Our target is an anti-sigma factor antagonist from Streptosporangiales, with this sequence: MPSLTLAHQHLSGVTVVAVTGEMDATNRADLEAYLKEARAAPAERLVFDLSGVPFMDSSGLHVLLKCATDCLKAGGVVHLAGVQPLPARLFEITGVVAHLPVHERVEDAIAAALDSSERSS

We start from a two-helix minibinder of 63 residues: NEKEFYKEFERLVKKLFRLERIWNEQGPRGVSEKDRKRTFRELKRKFGKLIADFFKEDLNAPN

The two are predicted to dock like this:
């Protein structure tokens, strides 16, 4: 299985984090450290490109949720893109999809992140 | 608190993966179909409540 590969881009106020590989306990620390480095601000527009993630366990999901809620709590927005079947099942059963928007394409998530600044009041 | 929330979340996810693994490897010999369906439904309910409470409480906390 390929090791975890991480990249990010800052695009007009949207931070896109691309994850490739399995998200699990063996690479949780690497993921956490990378996310701290990749974040532009506490309250930013954050897109996770998960199209390269064939598998995710509880450790991987925990890191994702922690990052997402920290961003949301600060007033930012979080969108997910390209979720593969096994992680999608995890998101569905856990109910994550009711709280974090999931898009088929990264481009759709970026567009939504630009449009979906806070309006929940 | 937040640490206890993530601990419970992790526990439920491990139970889910264990159940799926048993079913994929052993099928009905590992767990009956009736017990598997009941356990999935119970886990889904617990996950749903835990996640909903997490988002509701965490997002509403003062910054």
């Amino acid at each position: 299985m390929p090791s975890l590969t991480l990249a990010h881009q800052h695009l007009s106020g949207v931070t896109v984090v691309a994850v490739t590989g399995e998200m699990d306990a063996t690479n949780r620390a690497d993921l956490e450290a990378y996310l701290k480095e990749a974040r532009a601000a506490p309250a930013e527009r954050l897109v996770f490109d998960l199209s390269g993630v064939p598998f995710m366990d509880s450790s991987g999901l925990h890191v994702l949720l922690k990052c997402a809620t920290d961003c949301l709590k600060a007033g930012g927005v979080v969108h997910l893109a390209g979720v593969q079947p096994l992680p999608a099942r995890l998101f569905e059963i856990t109910g994550v999809v009711a709280h974090l928007p999931v898009h088929e394409r990264v481009e759709d998530a970026i567009a939504a992140a630009l449009d979906s600044s806070e309006r929940s009041s | 608190n937040e640490k206890e929330f993530y601990k419970e979340f992790e526990r439920l996810v491990k139970k889910l993966f264990r159940l799926e693994r048993i079913w994929n490897e052993q099928g009905p010999r590992g767990v009956s179909e009736k017990d598997r369906k009941r356990t999935f439904r119970e886990l889904k309910r617990k996950f749903g409540k835990l996640i909903a409470d997490f988002f509701k409480e965490d997002l509403n906390a003062p910054n």

The site on the target is mostly helical. One stretch presents S58, L61, H62, L65, K66, T69 and L72, and another presents R89, I93, T94 and H99. Nothing here is measured at the bench: the structures are predicted, and each effect is judged by a computed score for the interface. Each variant is made from the best design so far, the incumbent, and compared with it.

## Variant 1: I51L and F54S

We begin in helix 2 with I51L and F54S, which together are predicted to be harmful. One reshapes a hydrophobic side chain and the other removes an aromatic ring. Neither the start nor this variant can be placed reliably on the target, so contacts offer no explanation.

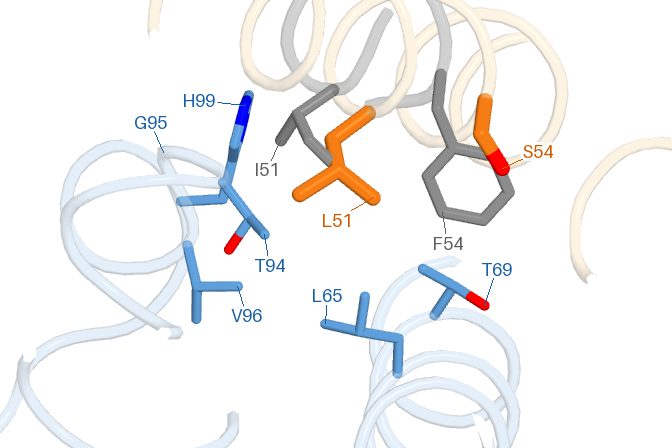
I51L and F54S near target L65, T69, T94 and H99, with old side chains gray, new ones orange and target residues blue. In every panel, a dashed line is a polar contact in that particular model; the text counts only contacts that most of the models share.

## Variant 2: G48N and F55Y

G48N and F55Y, also in helix 2, leave the score about level. Both add polar groups, but the binding geometry stays uncertain, and the start remains the incumbent.

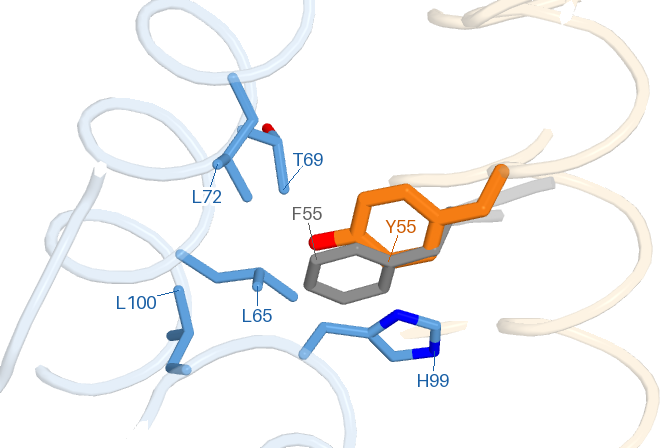
F55Y beside target L65, T69, L72, H99 and L100.

## Variant 3: D58A

D58A, late in helix 2, is predicted to stabilize the complex. The binder now takes a defined position, with its A58 against target T69. Aspartate is costly to shield from water, so a small, uncharged side chain plausibly suits this spot better. We carry D58A forward.

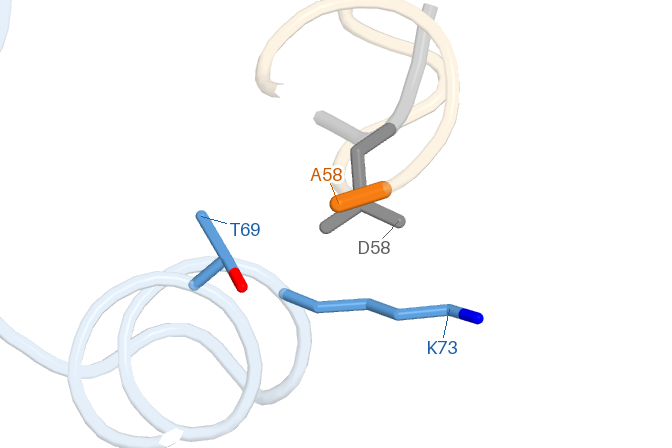
D58A with target T69 and K73.

## Variant 4: F55S

F55S is inferior by the score. In the incumbent, binder F55 nestles among target L65, T69, L72, H99 and L100. Serine is presumably too small and polar to cover that largely hydrophobic patch, and the binder's placement becomes uncertain again.

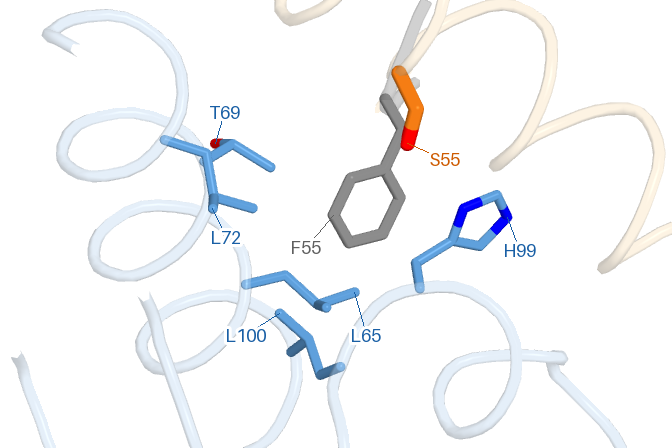
F55S among target L65, T69, L72, H99 and L100.

## Variant 5: E2Y and F47E

Combining E2Y in helix 1 with F47E in helix 2 is predicted to destabilize the complex. Beforehand, binder E2 hydrogen-bonds to target H62 and lies against K66, while binder F47 rests on target I93 and T94. Afterward, there is no reliable arrangement to inspect. Losing the hydrogen bond could matter, as could putting a charge against isoleucine, and we cannot separate the two.

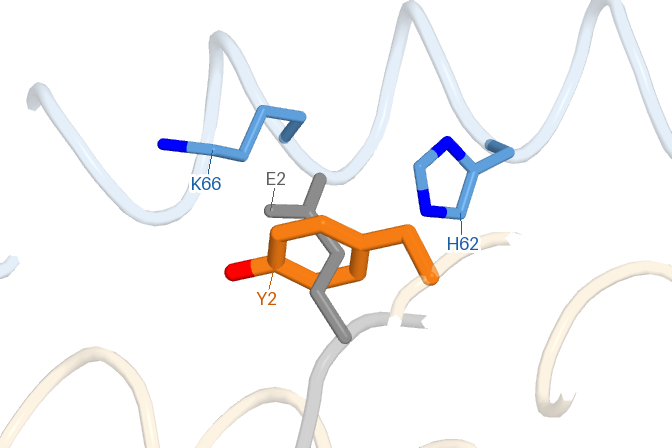
E2Y next to target H62 and K66.

## Variant 6: E10H and F55K

The pair E10H and F55K is predicted to be harmful. Binder E10, in helix 1, only grazes target S58, whereas binder F55 covers the patch around target L65 and L100. The variant has no dependable placement. Given the serine result, loss of the ring is the likelier cause, though E10H may contribute.

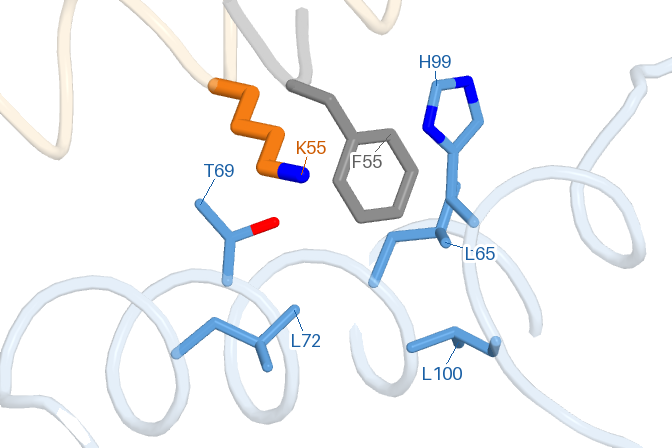
F55K facing target L65, T69, L72, H99 and L100.

## Variant 7: F9L

With F9L, in helix 1, the design is far superior by the score. The phenylalanine contacts target S58 and L61; leucine keeps both and adds H62, although binder I51 loses touch with target V96. The smaller, branched side chain may let the helices fit together more comfortably. F9L joins D58A in the incumbent.

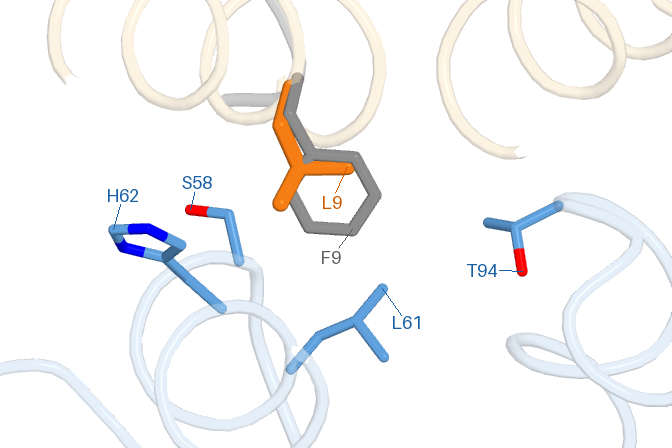
F9L with target S58, L61, H62 and T94.

## Variant 8: F47I

F47I is predicted to destabilize the complex. The ring spans target I93 and T94, but isoleucine reaches only T94. Helix 1 contacts change too: binder F17 gains target L90 and I93, binder L9 loses target S58, and binder E2 trades target H62 for a salt bridge to K66. Hydrophobicity alone seems insufficient without the ring's reach, so we keep F47.

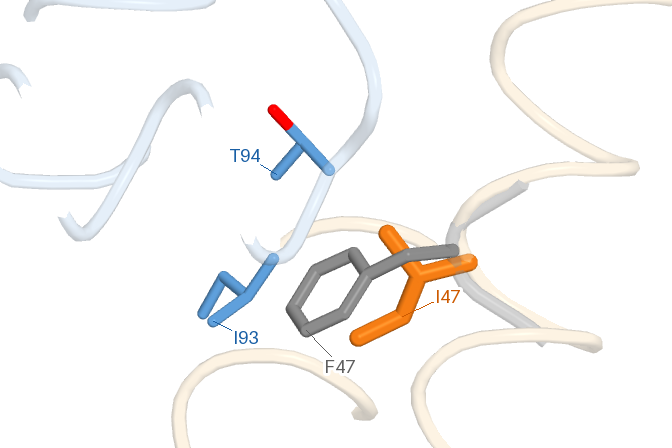
F47I beside target I93 and T94.

## Variant 9: L16D

L16D, in helix 1, is predicted to be very harmful. Binder L16 leans on target I93, and with aspartate the binder no longer docks convincingly. A likely reason is that a short, charged group now faces a surface offering it no polar partner.

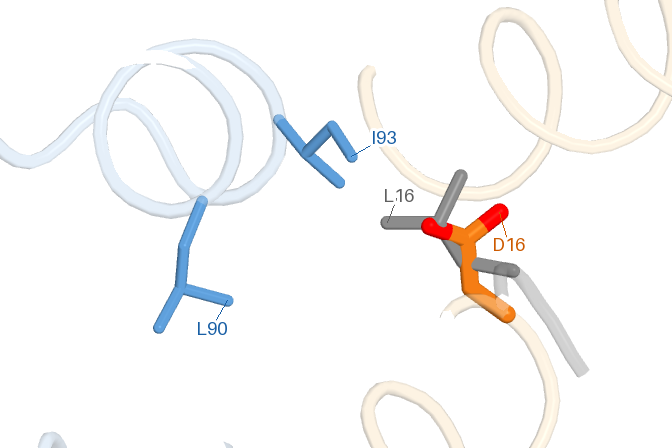
L16D near target L90 and I93.

## Variant 10: F5S

By the score, F5S is far inferior. Binder F5, early in helix 1, lies against target H62, while serine makes no consistent contact. Binder E2 also loses target H62 and binder L9 loses target S58, though binder I51 regains target V96. The ring may help seat this whole end of the helix.

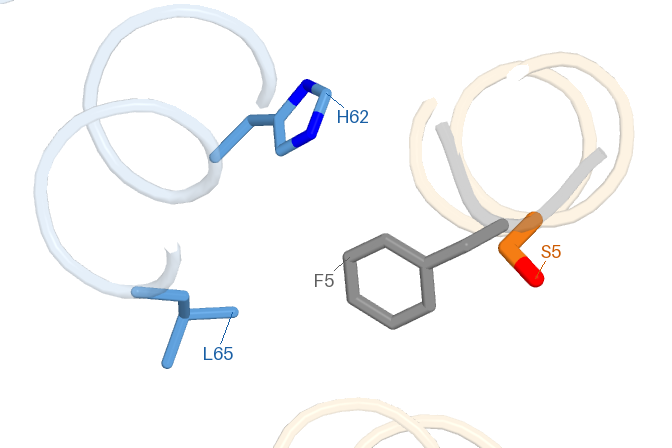
F5S with target H62 and L65.

## Variant 11: E20H

Further along helix 1, E20H is predicted to destabilize the complex greatly. Binder E20 lies against target R89 and forms a salt bridge with it; histidine, shorter and mostly neutral, just brushes it. A close approach between the positive charges of binder R36 and target R89 also disappears, but any relief apparently falls well short of replacing the bridge.

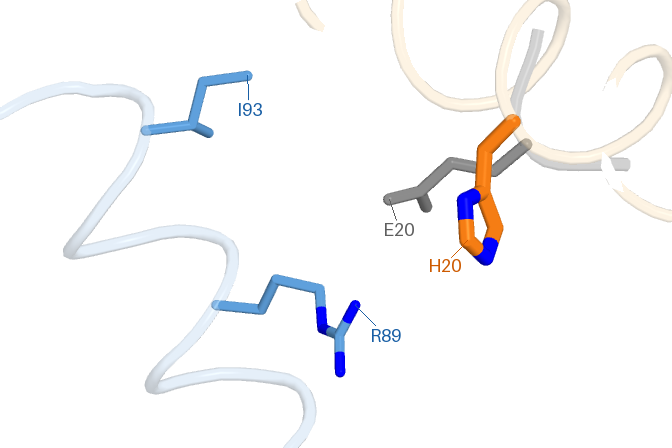
E20H alongside target R89 and I93.

## Variant 12: A52K

A52K, in helix 2, is predicted to be harmless but brings no gain. Alanine and lysine alike only skim target H99, suggesting a peripheral position with room for a long, charged side chain. The incumbent keeps alanine.

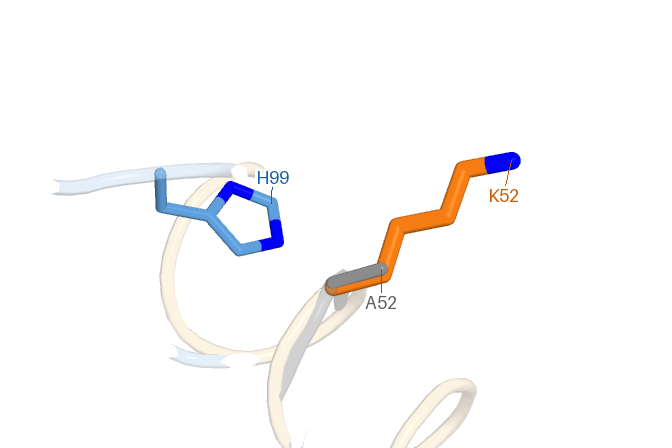
A52K near target H99.

## Variant 13: K44R and I51R

K44R and I51R, both in helix 2, give a design that is far inferior by the score. Binder K44 rests on target I93, whereas R44 scarcely reaches target E92 and I93. Binder I51 sits against target T94; R51 hydrogen-bonds to the target backbone at T94 and G95, and to H99, and also contacts V96.

Meanwhile, binder F5 and Y6 gain target L65, and binder E2 leaves target H62 for a salt bridge to K66. The new hydrogen bonds may not repay the cost of burying a charge, but neither arginine is tested alone.

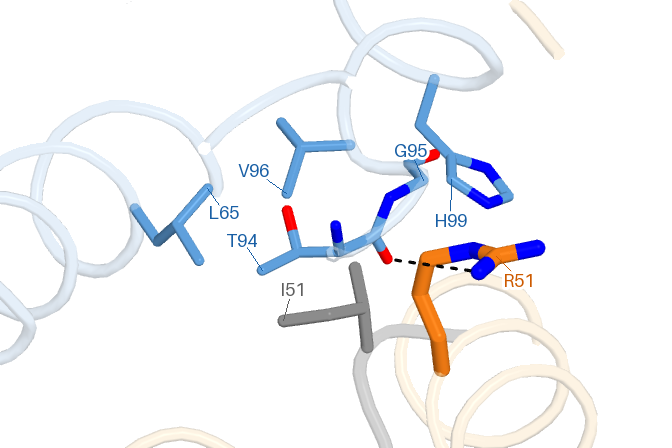
I51R among target T94, G95, V96 and H99.

## Variant 14: F40I and F54Y

F40I and F54Y, again in helix 2, are together predicted to be helpful. Binder position 40 hardly meets target R89 before or after, and either ring at binder position 54 covers target L65 and T69. Elsewhere, binder F5 gains target L65, while binder L9 and L59 lose target S58 and K73, respectively. These shifts do not clearly explain the gain or assign it to either replacement. We carry both forward.

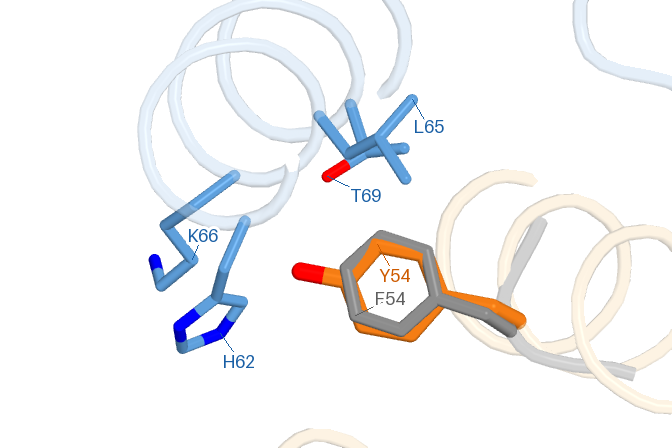
F54Y with target H62, L65, K66 and T69.

## Variant 15: Y6A

Y6A, in helix 1, is predicted to be harmless, with little change either way. Binder Y6 hydrogen-bonds to target S58 and S59 and contacts H62; alanine retains only a glancing contact with H62. Binder E2 loses its packing against target H62, while binder L9 recovers target S58, perhaps in compensation. The tyrosine's hydrogen bonds seem dispensable, but the incumbent stands.

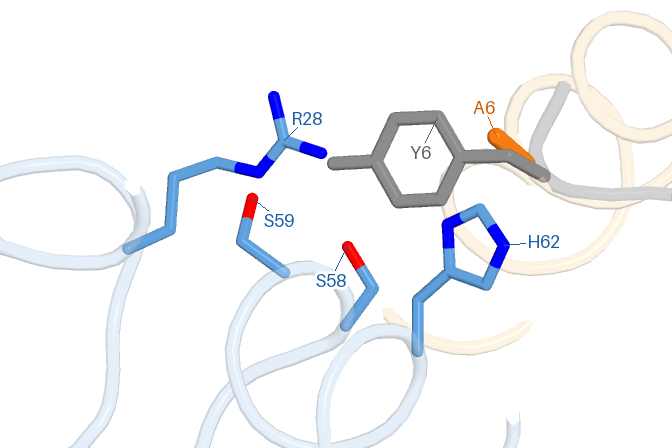
Y6A beside target R28, S58, S59 and H62.

## Variant 16: A58S

A58S is neither superior nor inferior by the score. Serine sits against target T69 as alanine does, suggesting that aspartate's drawback here is its charge or size, since a small polar group is tolerated. We keep alanine.

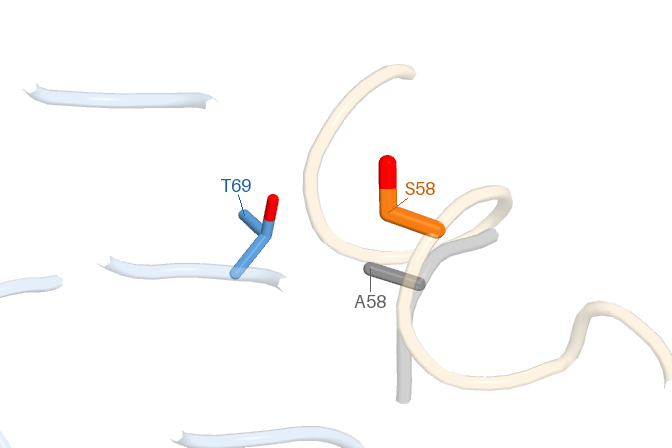
A58S next to target T69.

## The resulting design

The best design overall carries F9L, F40I, F54Y and D58A. It is far superior to the start by the score, and its interface is predicted with confidence.

Here is its sequence: NEKEFYKELERLVKKLFRLERIWNEQGPRGVSEKDRKRTIRELKRKFGKLIADYFKEALNAPN

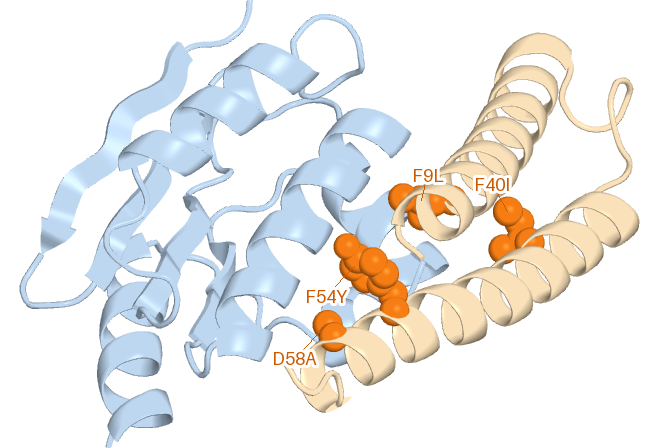
The whole final complex, with the target pale blue, the binder pale orange and side chains that differ from the start as orange spheres.

So what does this target want from a binder? On helix 1, the predictions favor a ring at position 5 against target H62 and L65, and leucine over phenylalanine at 9 against target L61 and H62. They also favor a hydrophobic side chain at binder position 16 for target I93, and glutamate at 20 to pair with target R89.

On helix 2, they favor phenylalanine at 47 across target I93 and T94, an aromatic ring at 55 in the target's leucine-rich patch, and a small, uncharged residue at 58 beside target T69. Binder I40 and Y54 are supported only as a pair, as is keeping K44 and I51 over two arginines. Binder positions 6 and 52 look more forgiving.

The predictions argue against shrinking the rings at binder positions 5, 47 and 55, putting charges on the target's hydrophobic surfaces, and giving up the salt bridge to target R89.